# Fitting a nanobody to the helical face of a Tsi6 domain

How can a binder cover hydrophobic side chains without stranding the charges between them? This Tsi6 domain-containing protein posed that problem with a mostly helical site that mixes leucines and a tyrosine with lysines and acids. All structures and binding outcomes here were computed, not measured.

Target: MIKLNNLSTDLKHVTVEYLDIVNYEIARENICGYIFLLSRLSKDAEPTEKMQMESKVQDLIYYRDNLQIEDKDNIQKVLNTLIPEYQAEQNNQTAKKN

Starting nanobody: QVQLVESGGGLVQTGGSLRLSCAASGRTFLIQAMGWFRQAPGKEREFVSSIQWIFEITFYANSVKGRFTISRDNAKNTVYLQMNSLKAEDTAVYYCAAAFSLRGPPDSPESYDYWGQGTQVTVSS

Predicted starting complex, target first:
Amino acid sequence: MIKLNNLSTDLKHVTVEYLDIVNYEIARENICGYIFLLSRLSKDAEPTEKMQMESKVQDLIYYRDNLQIEDKDNIQKVLNTLIPEYQAEQNNQTAKKN
Amino acid sequence: QVQLVESGGGLVQTGGSLRLSCAASGRTFLIQAMGWFRQAPGKEREFVSSIQWIFEITFYANSVKGRFTISRDNAKNTVYLQMNSLKAEDTAVYYCAAAFSLRGPPDSPESYDYWGQGTQVTVSS
Repeated sequence: MIKLNNLSTDLKHVTVEYLDIVNYEIARENICGYIFLLSRLSKDAEPTEKMQMESKVQDLIYYRDNLQIEDKDNIQKVLNTLIPEYQAEQNNQTAKKN
Repeated sequence: QVQLVESGGGLVQTGGSLRLSCAASGRTFLIQAMGWFRQAPGKEREFVSSIQWIFEITFYANSVKGRFTISRDNAKNTVYLQMNSLKAEDTAVYYCAAAFSLRGPPDSPESYDYWGQGTQVTVSS
């Protein structure tokens, strides 16, 4: 298993600023949204893709539950990589409905 | 669902460098990790390196640590393997692989769901 054991494992004495709190809340909110989106999509997906989406949902739950407010680098990676991926999939689903 | 296309292989002298690329296309939002494996004639496929997609956590085989660097391009769904200080024993077909789950070991081929066709790397004296 590719493990997330290194996620936020050594964060000694990190100072937390107001902007860090805002970014943390944005990251967690968007992870929750992505979990909800993929959970909904998986219900109608073909069996193989359903399993893949459900696996990603479990990984997203782990990210949400283990991302620490002090981990500025990983919060930034959520903002810069995961959130755009989520937004692109939201837009793709909106385009399909139109 | 996902297609992986390797490039950058070739012939190089000992001590030289090559940079491999692997471009992913299709339903790439399901990719959780990408990696490189290699297979020399008469040998089993061997783990080289992998990278987790979101948090960029990297893994390397001991035989390549310090010489090879894996990286990704956020905008292009592409991973790279920079291979420096190449040795004759690095000669192999290099395969790109993608995993849709972080549950398997990064160094096991069974952890990966899609594979490229491979690119030949030959290191001559």

Numbering is sequential along each chain, not an antibody scheme. Substitutions are always in the binder, and each trial was compared with the best design so far, called the parent.

## The CDR2 tip and CDR3

Trial 1 combined Trp53→Ser, Phe55→Pro, Leu102→Phe and Asp107→Thr. Phe55 lay against target Leu7, Tyr63, Asn74, Lys77 and Val78, and Leu102 against target Ile2 and Leu4. Trp53 grazed target Thr81 and Glu85, while Asp107 had no lasting contact. The set was expected to weaken binding greatly. No reliable pose emerged, perhaps because both hydrophobic contacts changed together.

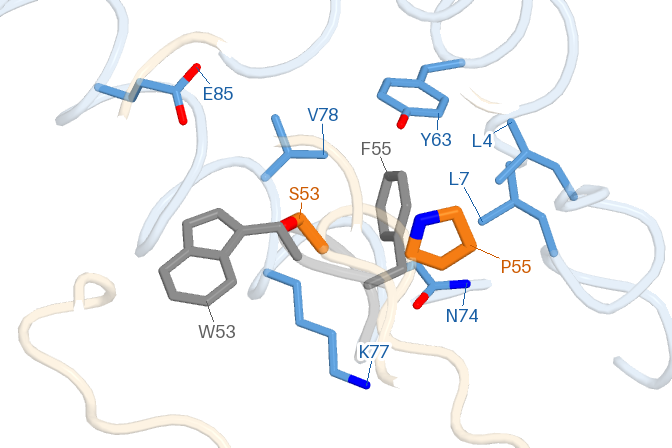
Phe55→Pro and Trp53→Ser on the parent's pose near target Leu7, Tyr63 and Glu85, with old side chains gray, new ones orange and target residues blue. Dashes in these pictures mark polar contacts in a single prediction; the text follows the consensus of the predictions, so the two can differ.

Trial 2 made Leu30→Asp, Phe55→Lys, Leu102→His and Arg103→Lys. Leu30 had rested on target Gln52 and Met53, and Arg103 on target Met1. The variant was predicted to be strongly affinity-lowering. It could not be placed confidently, and making three nonpolar contact residues polar was a plausible cause.

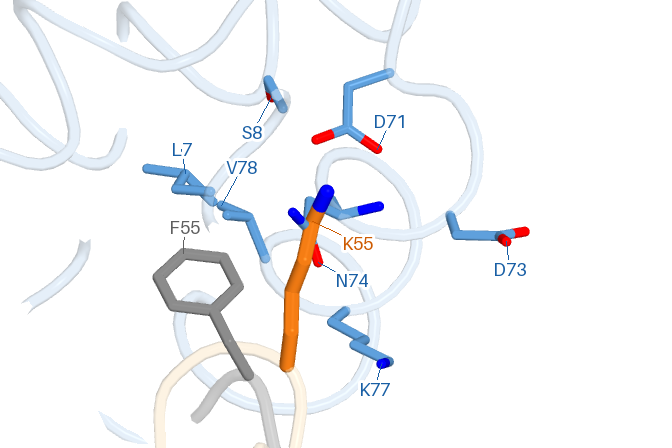
Phe55→Lys on the parent's pose, near target Leu7, Asn74 and Lys77.

Trial 3 paired Trp53→Ile, at the edge of the interface, with Glu110→Ser, which had no steady partner. For this binder, the pair hindered predicted binding. The pose became uncertain, which such sparse contacts did not explain.

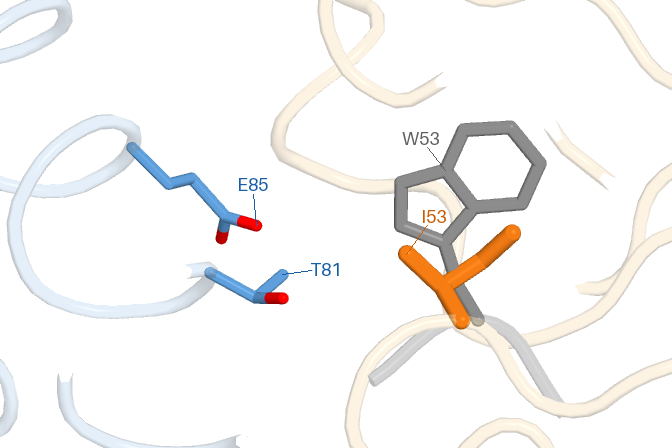
Trp53→Ile beside target Thr81 and Glu85.

## CDR1 and the charged helices

Trial 4 tried Phe29→His and Gln32→Asn. Phe29 lay on target Glu85 and Glu89, its backbone hydrogen-bonded to target Lys56. Gln32 touched that lysine and hydrogen-bonded to target Tyr63. With both, modelled engagement was severely impaired. No dependable pose remained; histidine may have been too polar, or asparagine too short.

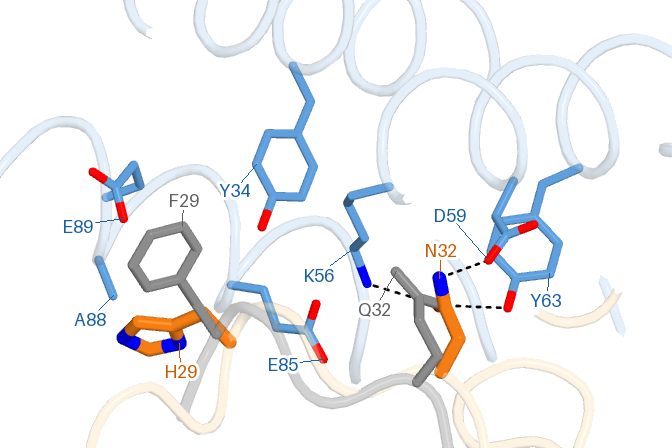
Phe29→His and Gln32→Asn near target Lys56, Tyr63 and Glu85.

Trial 5 joined Arg27→Ile with Phe29→Trp. Arg27 had formed a salt bridge with target Glu49, though close to the like charge of target Lys96. Once both were made, the predicted interaction was badly undermined. The complex was unresolved, possibly through the missing ion pair or the larger ring.

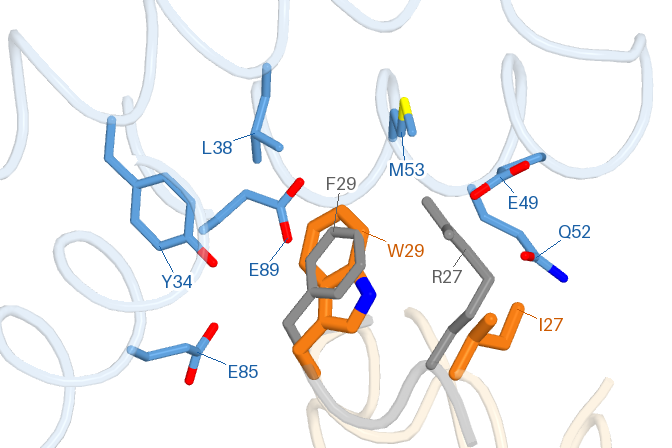
Phe29→Trp and Arg27→Ile near target Glu49, Met53 and Glu89.

## CDR2 against target Tyr63

Trial 6 combined Trp53→Ile, Phe55→Leu, Glu110→Ser and Asp113→Gly. Of these, only Phe55 had substantial contacts, including a backbone hydrogen bond to target Lys77. Computed binding went up sharply, and all four were carried forward.

Leu55 kept that bond and packed against target Tyr63 and Asn74, while Ile54 exchanged target Thr81 for Tyr63. The backbones of Phe100 and Leu102 gained hydrogen bonds to target Ser55 and Asp59, respectively. Ile53 still only brushed the target, and positions 110 and 113 stayed clear. Given trial 3, the gain presumably required Leu55, Gly113 or both. A smaller tip might have let the loops seat more closely.

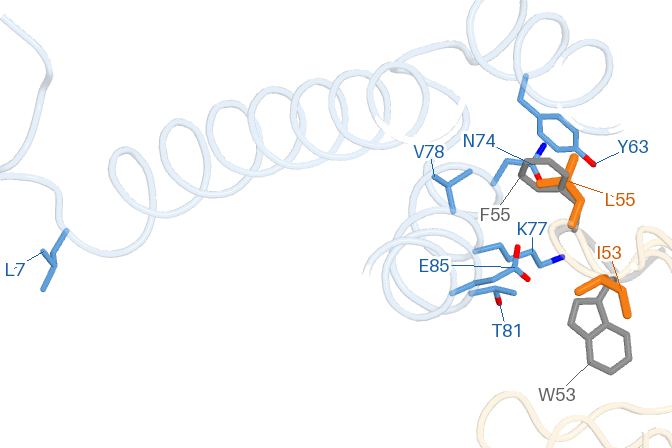
Phe55→Leu and Trp53→Ile near target Tyr63, Asn74 and Thr81.

## CDR1 and its neighbors around target Gln52

Trial 7 made Arg27→Thr, Leu30→Ile, Gln32→Glu and Ser101→Val. Arg27, Leu30 and Gln32 still met target Glu49, Met53 and Lys56, respectively, and Ser101 hydrogen-bonded to target Ser55. The set was expected to weaken binding markedly. No credible pose was found, perhaps because threonine could not form the salt bridge, nor valine the side-chain hydrogen bond.

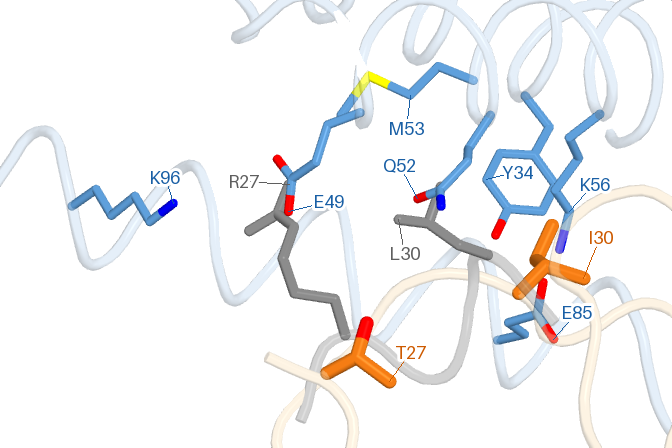
Leu30→Ile and Arg27→Thr on the parent's pose, near target Glu49, Gln52 and Met53.

Trial 8 brought Leu30→Glu, Gln32→Asp, Ile54→Phe and Tyr114→Asn. Besides the two CDR1 contacts, this changed Ile54, against target Tyr63 and Leu82, and Tyr114, which skimmed target Gln52. The variant was modelled as heavily affinity-lowering. Its placement was uncertain; the new acids might have been repelled by target Glu49 and Asp59.

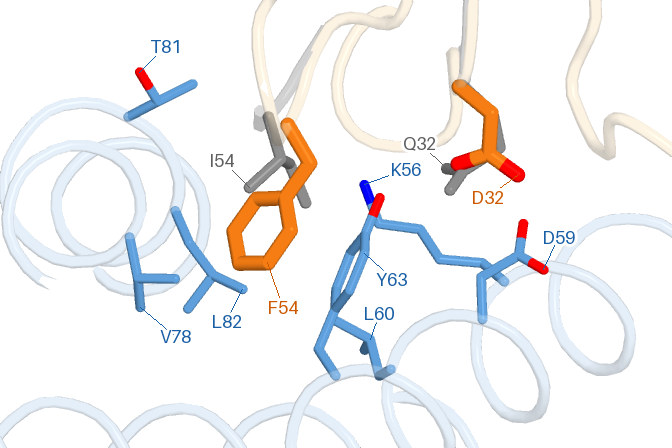
Ile54→Phe and Gln32→Asp on the parent's pose, near target Asp59, Tyr63 and Leu82.

Trial 9 paired Leu30→Met with Phe100→Leu, replacing two residues that leaned on target Gln52. For this binder, the pair seriously hindered predicted binding. The pose was unreliable even though both positions stayed nonpolar, suggesting that shape mattered.

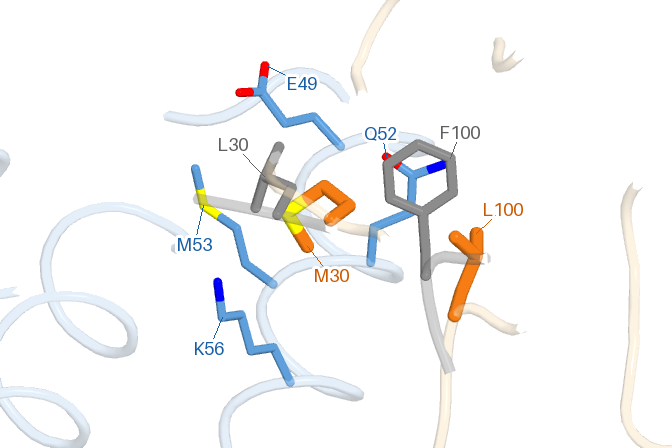
Leu30→Met and Phe100→Leu around target Gln52 and Met53.

Trial 10 tried Leu30→Tyr and Tyr114→Arg, again changing two neighbors of target Gln52. With these, computed engagement was greatly impaired. No convincing complex formed. Tyrosine may have fitted leucine's space poorly, though Arg114 could also have been responsible.

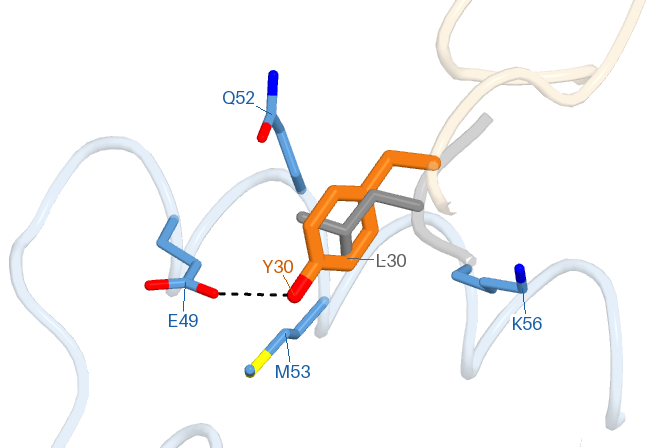
Leu30→Tyr near target Glu49, Gln52 and Met53.

## CDR2 beside the target's N-terminal loop

Trial 11 combined Met34→Val and Ile57→Thr, neither of which had a persistent target contact. Once they were made, the predicted interaction was strengthened, and both entered the parent.

Thr57 lightly touched target Asn5 and Asn6, plausible company for a small polar residue, while Val34 stayed off the interface. Ile54 gained a backbone hydrogen bond to target Thr81, and Glu56 settled against target Lys77. Leu55 reached target Leu7 but lost its backbone bond to target Lys77. Either substitution might have adjusted the loop's seating.

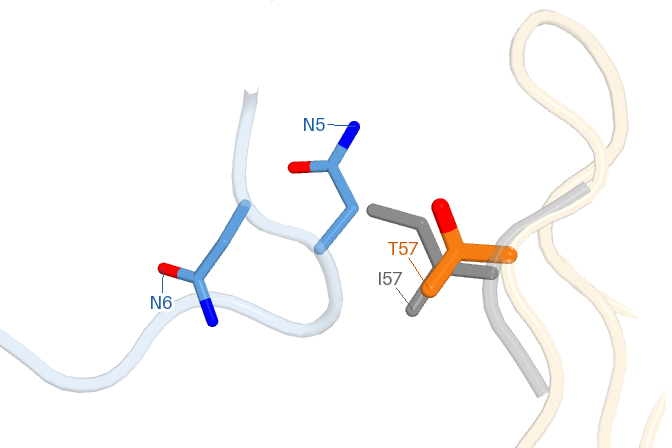
Ile57→Thr beside target Asn5 and Asn6.

Trial 12 made Leu55→Lys and the reversion Ser110→Glu. Leu55 had contacted target Leu7, Tyr63 and Asn74, whereas Ser110 touched nothing consistently. Predicted binding went down steeply. Lys55 kept only Tyr63 of those three and regained the backbone bond to target Lys77. The pose shifted, costing the hydrogen bonds from Gln32 to target Asp59 and from Ile54 to target Thr81. A charge probably suited this partly hydrophobic patch poorly, although Glu110 was not tested alone.

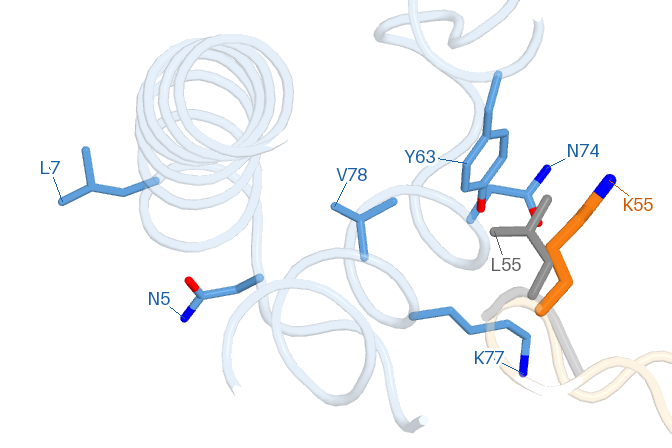
Leu55→Lys near target Leu7, Tyr63 and Lys77.

Trial 13 paired Leu55→Tyr with Arg103→Ala. Arg103 now hydrogen-bonded to target Gln58, near the like charge of target Lys3. The pair was expected to weaken binding considerably. Tyr55 hydrogen-bonded to the backbone of target Tyr63 but left Leu7, and Ala103 had no steady contact. Arg27 gained a salt bridge to target Glu89, yet the same Gln32 and Ile54 bonds disappeared. The ring may have displaced CDR2, or arginine's bond may have been missed.

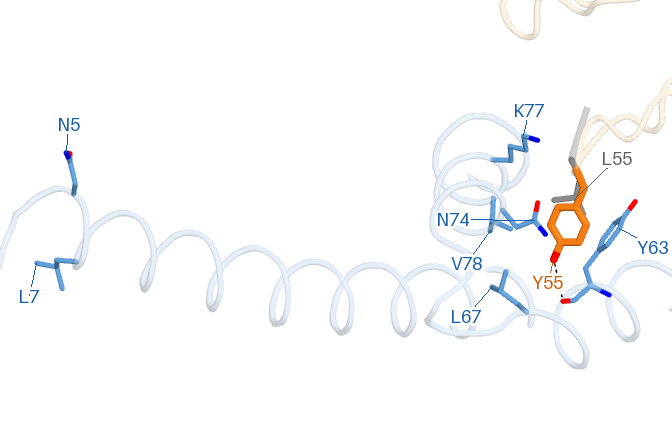
Leu55→Tyr near target Leu7, Tyr63 and Asn74.

## The loops around target Asp59

Trial 14 made Phe29→Tyr and Gln32→Tyr. Phe29 by now also touched target Leu38 and Met53, while Gln32 lay on target Lys56 and bonded to Asp59. The variant was predicted to be sharply affinity-lowering. No trustworthy pose remained, possibly because of a buried hydroxyl at 29 or crowding at 32.

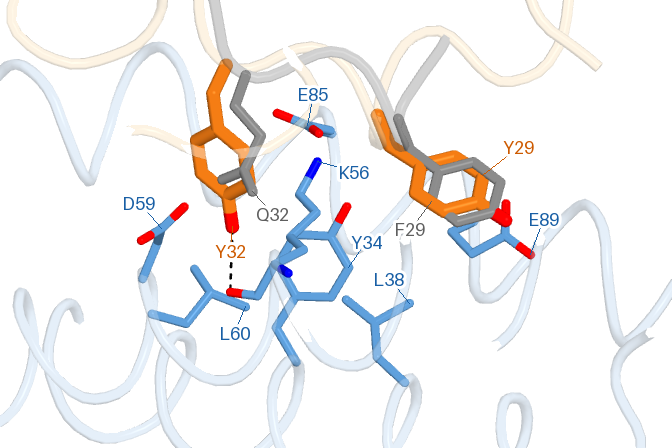
Phe29→Tyr and Gln32→Tyr near target Leu38, Lys56 and Asp59.

Trial 15 combined Ala99→Tyr, at a position without steady contacts, and Ser101→Gln, at the hydrogen bond to target Ser55. For this binder, they greatly hindered modelled binding. Tyr99 found no partner, and Gln101 merely grazed target Ser55, which bonded to Gln32 instead. Leu102 lost its backbone bond to target Asp59, and Glu56 its salt bridge to target Lys77. The added bulk may have distorted CDR3.

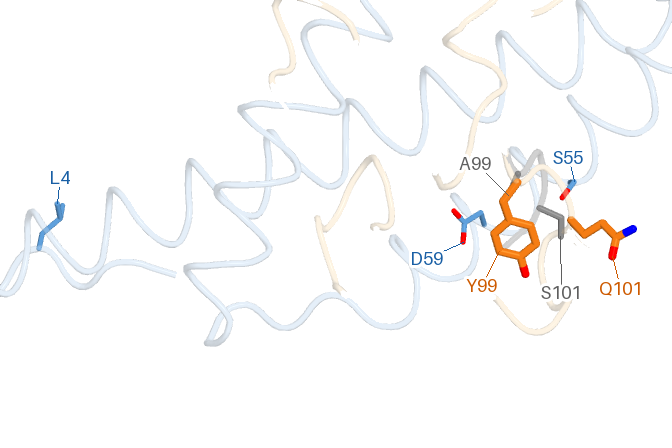
Ser101→Gln and Ala99→Tyr near target Leu4, Ser55 and Asp59.

Trial 16 paired Leu55→Pro, at the CDR2 tip, with Leu102→Met, where leucine had touched target Leu4 and Asp59. With both, predicted engagement was substantially impaired. Pro55 retained only target Tyr63, and Met102 kept Asp59 but lost Leu4. The Gln32 and Ile54 hydrogen bonds and the Glu56 salt bridge also vanished. Leucine's shape probably fitted better at one or both sites.

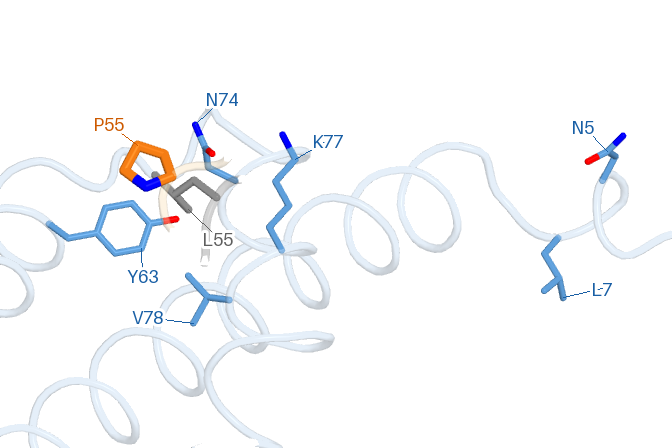
Leu55→Pro near target Leu7, Tyr63 and Asn74.

## What this target wants

The best design came from trial 11, with a confidently modelled interface and far better predicted binding than the start. It carried Met34→Val, Trp53→Ile, Phe55→Leu, Ile57→Thr, Glu110→Ser and Asp113→Gly.

Final nanobody: QVQLVESGGGLVQTGGSLRLSCAASGRTFLIQAVGWFRQAPGKEREFVSSIQIILETTFYANSVKGRFTISRDNAKNTVYLQMNSLKAEDTAVYYCAAAFSLRGPPDSPSSYGYWGQGTQVTVSS

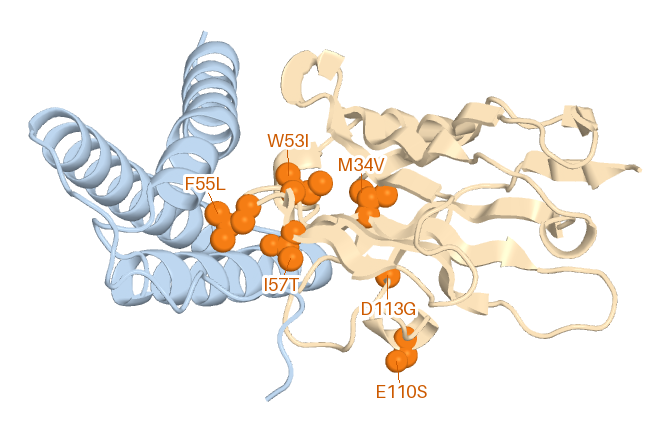
The final complex, with the target pale blue, the binder pale orange and side chains that differ from the start as orange spheres.

The predictions favored branched aliphatic side chains at the CDR2 tip: Ile54 against target Tyr63 and Leu82, and Leu55 against target Leu7, Tyr63 and Asn74. They also favored keeping nonpolar Phe29 and Leu30 around target Met53, Phe100 on target Gln52, and Leu102 on target Leu4.

Around these sat matched polar pairs, binder first: Arg27 with Glu49, Glu56 with Lys77, Gln32 with Asp59, Ser101 with Ser55, and Arg103 with Gln58.

Since every trial changed several residues, the cautions apply to combinations. The predictions disfavored variants with lysine, proline or tyrosine at 55, added bulk at 99 and 101, or any tested replacement at 27, 29, 30, 32 or 102.